# A minibinder for a Leotiomycetes HTH CENPB-type domain-containing protein

Target sequence: MNSNNQEARILLAIEAIHKDKKLSIRKAAMLYNIPRTTLRHRMEGLPLRTETRANRHNITELEEEVIVQYILDMDLRGFPPKLKNVEDMANDILESRGAKRVGKLWAHRFVKRRIELKTRFSRSGFD

Starting binder, 63 residues: MTIAELEERINGLSALYRFNKRMQKRYKKDKVRYEVFAKKAKKIIAKLKKAVEELDRKKAAAQ

Co-folded model of the target and the binder:
């Protein structure tokens, strides 16, 4: 079992325990086929190294979709993000997996290229 | 989707789940942002579960 698969199973087990108070750590570890001591340490908040070379690449399409959905959801709630907030979110994602920050024009190019976002950053308030 | 592609997707979903949980903690006083990140984390965990199940099926079929 490789480390990426085990990390995912740990996250699934943690979420299951949070959603079902009758689910013990022992049962969750068994259901998700992970070591009980590892799950217990993650539940106690002990840090686990999660950075690898595979985690250092640029923003992925999956990550872009997360940013798009965040922008749309915040806009719907009356708190439309500014370009600085978009850049910060991209960098927060990259930081969470140990990758380098985006270039300073990334957010501008991102919102311009994503059709979902074009009218929300069309510059009526920026220009 | 190949086993390698699926493993990369699982790795990406796991990182995004951790990111959203960290944002929930950072914005726990900001109810609006907290709820947005909590909702996203819930969607990501559902996708992660499906991806892990698919990976298990593909590995079993390759044995």
């Amino acid at each position: 079992m490789n480390s990426n698969n085990q990390e995912a199973r740990i996250l699934l087990a943690i979420e299951a325990i949070h959603k079902d108070k009758k689910l013990s750590i022992r049962k969750a570890a068994m259901l998700y086929n992970i070591p009980r001591t590892t799950l217990r340490h993650r539940m106690e908040g002990l840090p686990l190294r999660t950075e690898t070379r595979a985690n250092r690449h640029n923003i992925t399409e999956l990550e872009e979709e997360v940013i798009v959905q965040y922008i749309l959801d915040m806009d719907l709630r009356g708190f439309p993000p500014k370009l600085k907030n978009v850049e910060d979110m991209a960098n927060d994602i990259l930081e969470s997996r140990g990758a380098k920050r985006v270039g300073k024009l990334w957010a501008h190019r991102f919102v311009k290229r994503r059709i979902e976002l074009k009218t929300r950053f069309s510059r009526s308030g920026f220009d | 989707m190949t086993i390698a592609e699926l493993e990369e997707r699982i790795n990406g979903l796991s990182a995004l789940y951790r990111f959203n949980k960290r944002m929930q903690k950072r914005y726990k006083k900001d109810k609006v942002r907290y709820e947005v990140f909590a909702k996203k984390a819930k969607k990501i965990i559902a996708k992660l579960k499906k991806a892990v199940e698919e990976l298990d099926r593909k590995k079993a079929a390759a044995q």

The site on this HTH CENPB-type domain-containing protein is mostly helical. At the start, binder helix 1 lies against target Leu62, Val66, Met89 and Ile93 and forms salt bridges with target Glu7 and Asp92. Helix 2 reaches from target Tyr70, Met74 and Phe79 to the target's N-terminal helix, around Leu11 and Leu12.

All structures and binding outcomes here are computed predictions, not measurements. Substitutions always refer to the binder, and each round starts from the best design so far.

## Around target Tyr70 and Leu62

In round 1, the binder bearing Arg33Glu is predicted to stick to the target about as well as the starting design. Arginine hydrogen-bonds to target Tyr70 and touches Met74, whereas glutamate meets target Phe79 in a shifted pose. Helix 1 trades some contacts for others, perhaps evenly, and Arg33 stays.

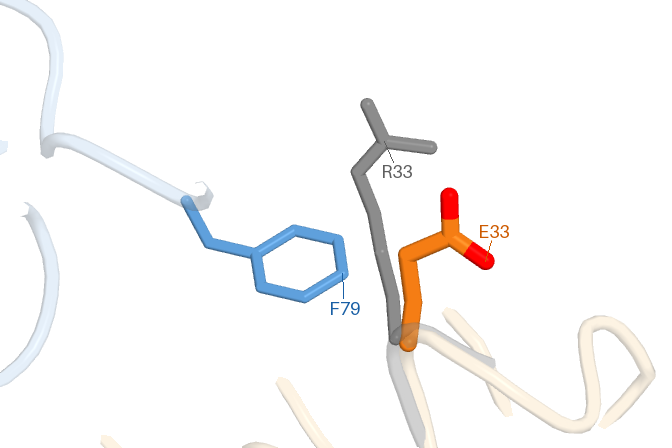
Arg33Glu beside target Phe79, with the old binder laid onto the new pose, the old side chain gray, the new one orange and the target blue. Here and below, any dashes link polar atoms that lie close in one sampled model; some don't hold up in repeat predictions, and the text doesn't count them.

Modelling suggests that Arg9Tyr with Ala15Val enhances recognition of the target. Tyrosine rests against target Leu62, which arginine only grazed, while valine keeps alanine's contact with target Arg97. Covering a leucine with an aromatic ring is a plausible gain, but neither substitution is tested alone. Both are carried forward.

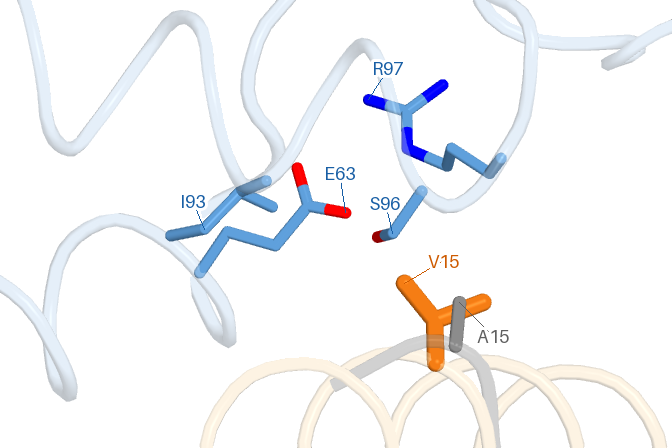
Ala15Val with target Glu63, Ile93, Ser96 and Arg97.

With Leu13Val, the binder is computed to underperform the best design so far. Leucine in helix 1 sits against target Leu62, and the shorter valine hardly reaches it. Valine also suits helices less well, which may add to the cost.

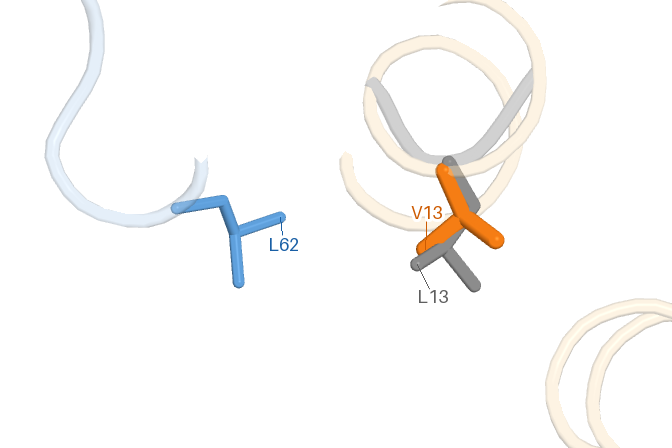
Leu13Val with target Leu62.

The binder bearing Leu13Ala is expected to hold the target less well than the best design so far. Contact with target Leu62 again nearly vanishes, and gains at target Ser96 and Met74 do not compensate. Since alanine favors helices, lost reach is the simpler explanation for both variants. Leu13 stays.

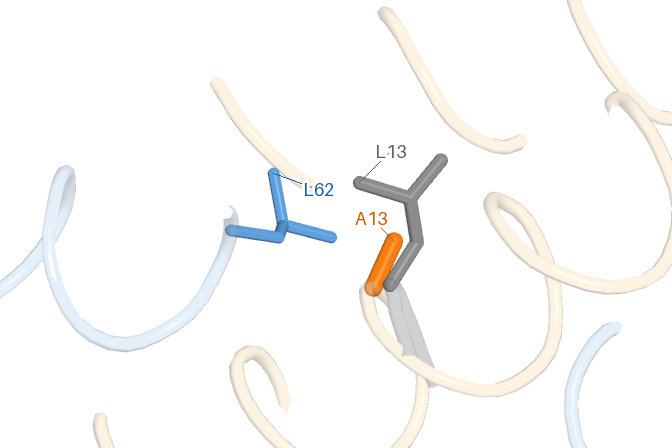
Leu13Ala with target Leu62.

## The target's N-terminal region and the Asp92 patch

Modelling suggests that Ile10Glu leaves recognition about the same. Isoleucine only brushes target Asn4 and Ala8, while glutamate lies against Asn5 and Ala8. The closer contact brings no clear advantage, and the substitution is dropped.

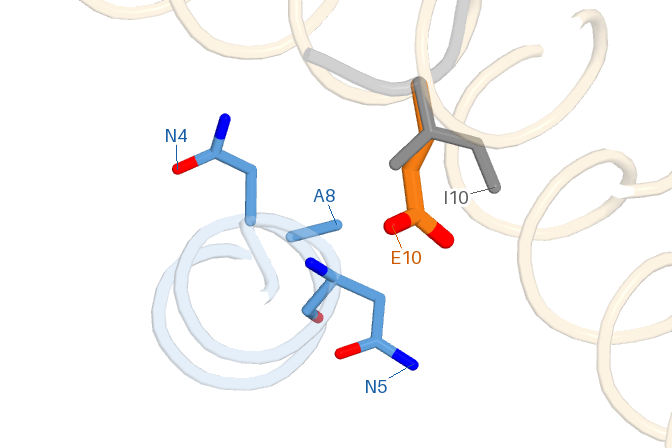
Ile10Glu with target Asn4, Asn5 and Ala8.

The next round pairs Phe19His with Phe37Trp, and the binder is predicted to fall far below the best design so far. Binder Phe19 had nestled among target Met89, Asp92 and Ile93, and binder Phe37 against target Tyr70. The variant cannot be placed reliably, so its contacts are unknown. A polar histidine on a largely hydrophobic patch, a bulky tryptophan, or both could be responsible.

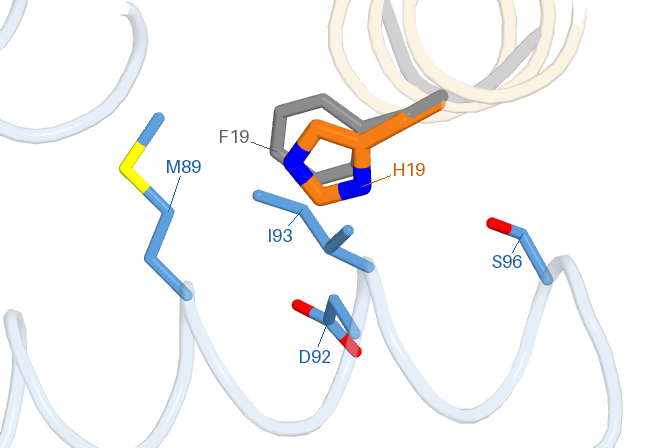
Phe19His laid onto the earlier pose, with target Met89, Asp92, Ile93 and Ser96.

The binder bearing Asp56His is predicted to stick better than the best design so far. Near the end of helix 2, a salt bridge to target Arg9 gives way to a hydrogen bond with target Asn5, whose amide is a natural partner for histidine. Elsewhere, binder Arg22 gains a hydrogen bond to target Ser96, so the benefit may not be wholly local. His56 is kept.

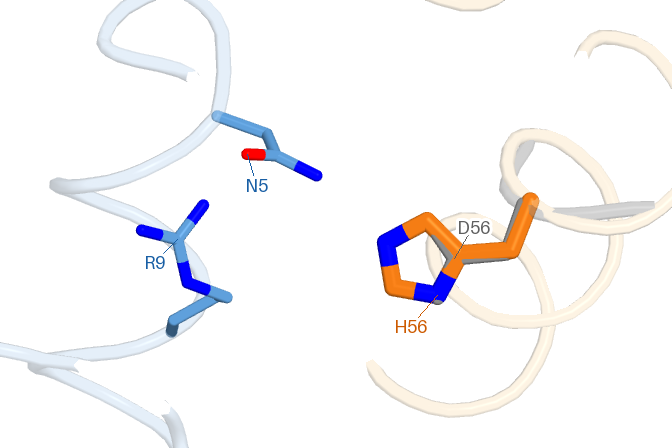
Asp56His with target Asn5 and Arg9.

In the model, Leu55Thr has little effect on recognition. The smaller threonine gives up most of leucine's contact with target Asn5, while contacts elsewhere come and go. The leucine seems to contribute little, but it remains in place.

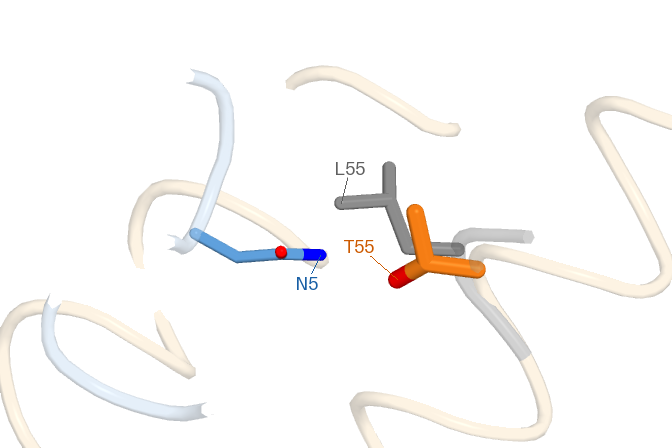
Leu55Thr with target Asn5.

With Val52Phe, the binder is computed to underperform the best design so far. Valine touches target Leu12, but phenylalanine finds no lasting partner, and binder Tyr17 loses its hydrogen bond to target Glu15. The ring may be too large to fit against the N-terminal helix.

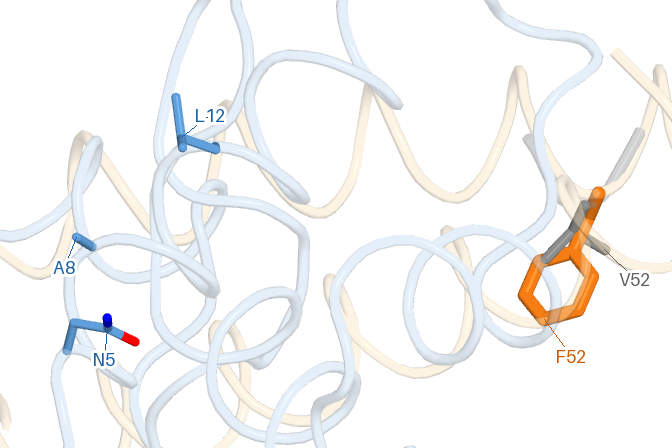
Val52Phe with target Asn5, Ala8 and Leu12.

The binder bearing Arg26Phe is expected to bind far worse than the best design so far. Arginine in helix 1 had formed a salt bridge with target Asp92, which phenylalanine cannot do. With no dependable pose for the variant, it is unclear whether the missing charge or the added ring is at fault.

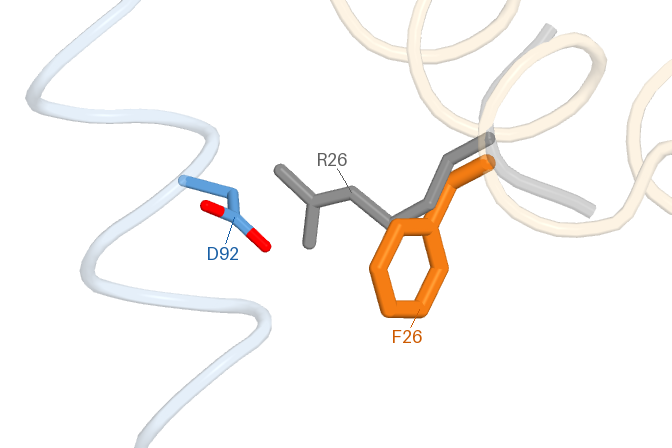
Arg26Phe laid onto the earlier pose, with target Asp92.

Modelling suggests that Phe19Trp with Lys40Arg severely hinders recognition. Beforehand, binder Phe19 contacts target Met89, Asp92 and Ile93, and binder Lys40 touches target Val66. Afterwards, no trustworthy pose emerges. Both pairs that replace Phe19 fare badly, which hints at a close fit there, although neither isolates it.

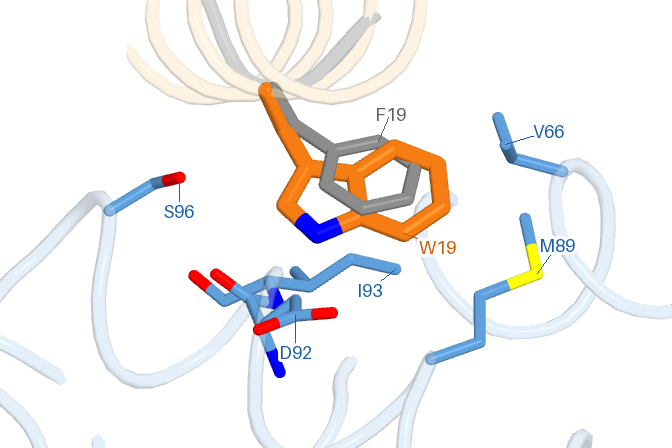
Phe19Trp laid onto the earlier pose, with target Val66, Met89, Asp92, Ile93 and Ser96.

## Helix 2 along target Tyr70 and Asp73

With Lys40Leu, the binder is predicted to outperform the best design so far. Lysine touched target Val66, whereas leucine settles against target Gln69 and Tyr70, and binder Lys39 gains a salt bridge to target Asp73. A nonpolar side chain probably suits the tyrosine ring, and the gains appear to outweigh lost hydrogen bonds to target Ser96. Leu40 is carried forward.

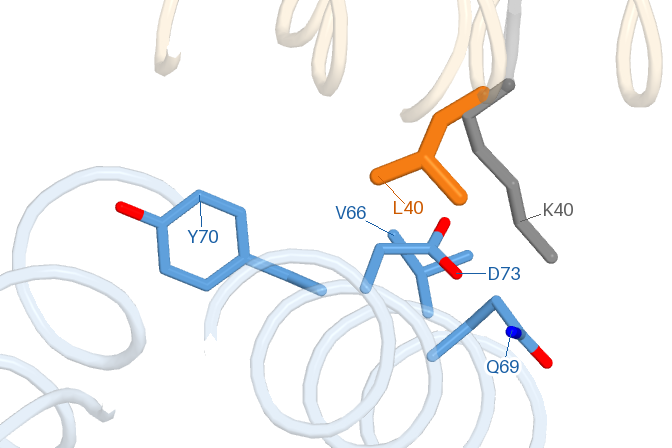
Lys40Leu with target Val66, Gln69, Tyr70 and Asp73.

The binder bearing Phe37His and Leu55Ala is expected to stick about as well as the best design so far. Histidine keeps a flat ring against target Tyr70, while alanine, like threonine earlier, largely lets go of target Asn5. Neither is adopted.

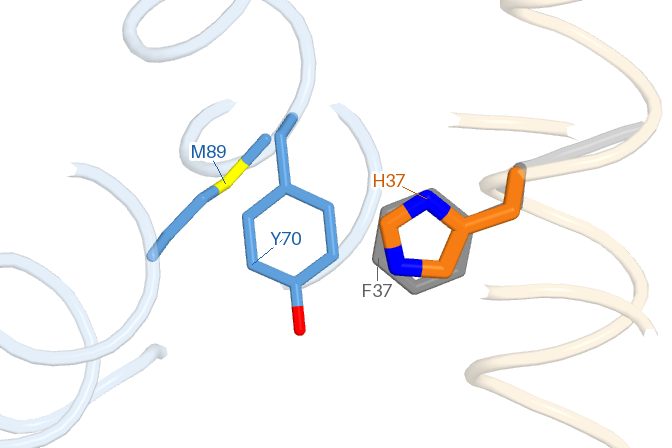
Phe37His with target Tyr70 and Met89.

Modelling suggests that Lys39Arg makes little difference to recognition. Either side chain forms a salt bridge with target Asp73 and sits near the positive charge of target Arg77. The balance of attraction and repulsion is presumably unchanged, and Lys39 stays.

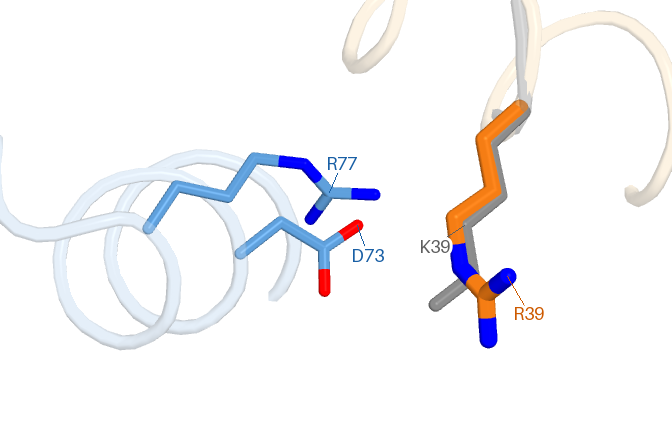
Lys39Arg with target Asp73 and Arg77.

## Along helix 1

With Gln24Met, the binder is computed to perform like the best design so far. Neither side chain makes sustained contact with the target, which fits the neutral result. Gln24 is retained.

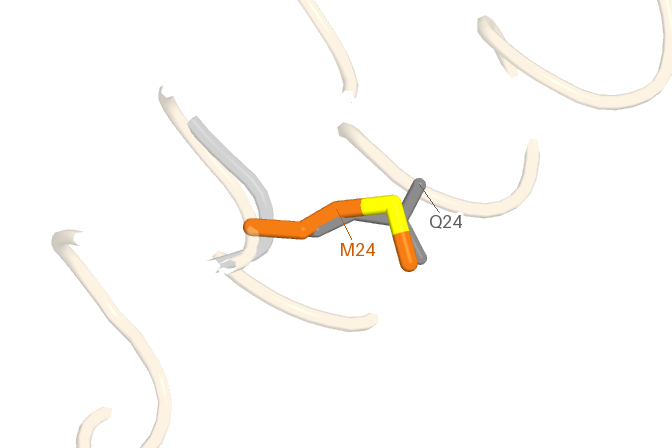
Gln24Met, with no target residue near enough to draw.

The binder bearing Arg26Glu is predicted to bind about as well as the best design so far. The salt bridge to target Asp92 disappears and the pose shifts: helix 1 gains hydrogen bonds to target Thr60 and Ser96, while binder Leu13 and Leu16 leave target Leu62. Losing the bridge is therefore unlikely to explain the phenylalanine result alone, and this position may simply prefer a polar residue. Arg26 stays.

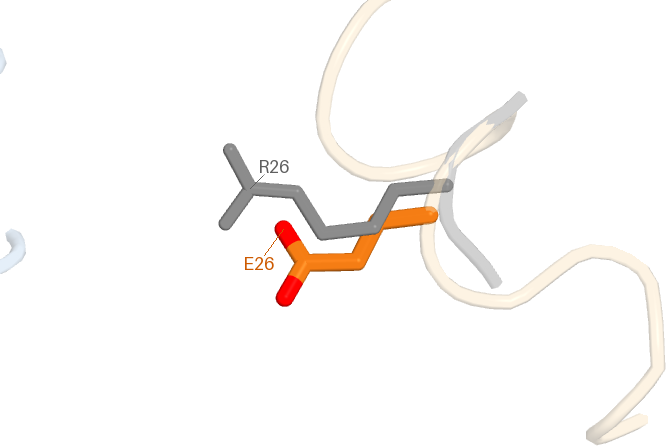
Arg26Glu, with the old binder laid onto the new pose and no target residue near enough to draw.

Modelling suggests that Glu8Val enhances recognition. Glutamate had no regular partner, but valine meets target Leu62 and Glu63, where a small nonpolar group plausibly fits better than another negative charge. The pose shifts, bringing binder Glu5 to target Leu62, binder Tyr9 to target Val66, and binder Asn11 into a hydrogen bond with target Ser96. Binder Leu13 and Leu16 move off target Leu62. Val8 is kept.

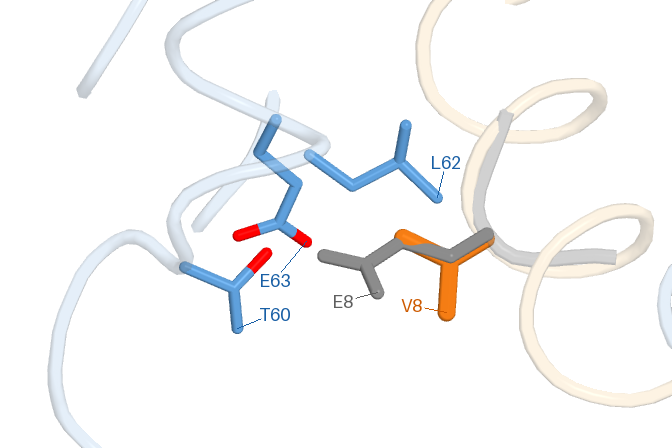
Glu8Val with target Thr60, Leu62 and Glu63, the old binder laid onto the new pose.

## Helix 2 near target Met74 and Phe79

With Val32Arg, the binder is predicted to match the best design so far. Valine touched the target in the starting design, but in the current pose neither it nor arginine does so consistently. The substitution is set aside.

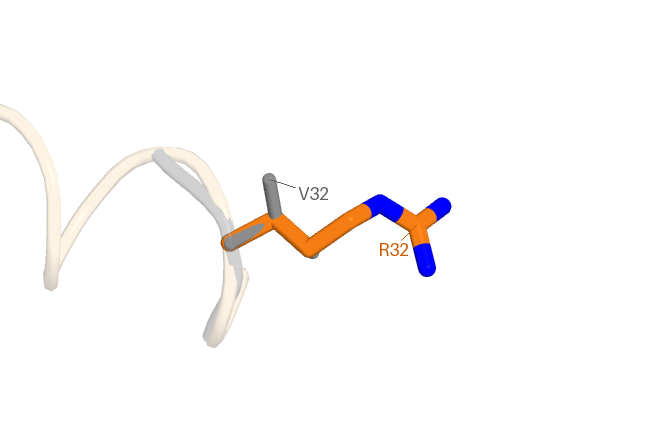
Val32Arg, with the old binder laid onto the new pose and no target residue near enough to draw.

The binder bearing Phe37Pro is expected to stick less well than the best design so far. Phenylalanine now spans target Met74 and Phe79, and proline keeps only Phe79, although binder Val36 picks up target Met74. Proline offers less surface and lacks the backbone hydrogen that helices rely on, and either could explain the loss.

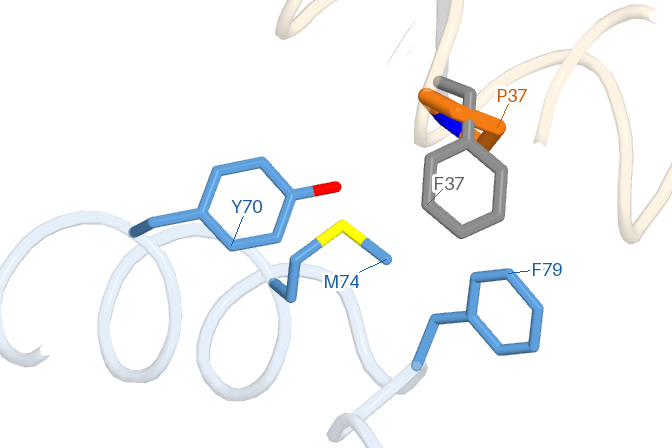
Phe37Pro with target Tyr70, Met74 and Phe79.

## The whole interface

The best design overall carries Glu8Val, Arg9Tyr, Ala15Val, Lys40Leu and Asp56His. It is predicted to bind far better than the starting design, and its interface is modelled with confidence.

Final sequence: MTIAELEVYINGLSVLYRFNKRMQKRYKKDKVRYEVFAKLAKKIIAKLKKAVEELHRKKAAAQ

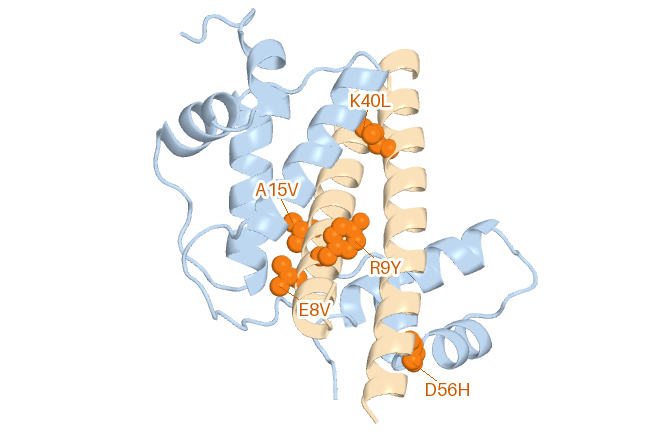
The final complex, with the target pale blue, the binder pale orange and side chains that differ from the start as orange spheres.

On helix 1, the predictions favor nonpolar and aromatic cover for the target's hydrophobic surface. Binder Val8 and Tyr9 cover target Leu62, binder Val15 meets target Ile93, and binder Leu16 and Phe19 lie against target Tyr70 and Met89. Where binder position 13 faces target Leu62, as in the earlier pose, leucine is preferred to shorter residues.

On helix 2, they favor leucine at 40 against target Tyr70, a flat ring at 37, a compact valine at 52 beside target Leu12, and histidine over aspartate at 56. Positive side chains pair with the target's acids: binder Arg18 with Glu7, binder Arg22 with Asp92, and binder Lys43 and Lys47 with Asp73. Binder positions 10, 24, 32, 33, 39 and 55 tolerate the substitutions tried.

The predictions disfavor phenylalanine at binder positions 26 and 52 and proline at 37. Replacing binder Phe19 also looks risky, though that evidence comes only from paired substitutions.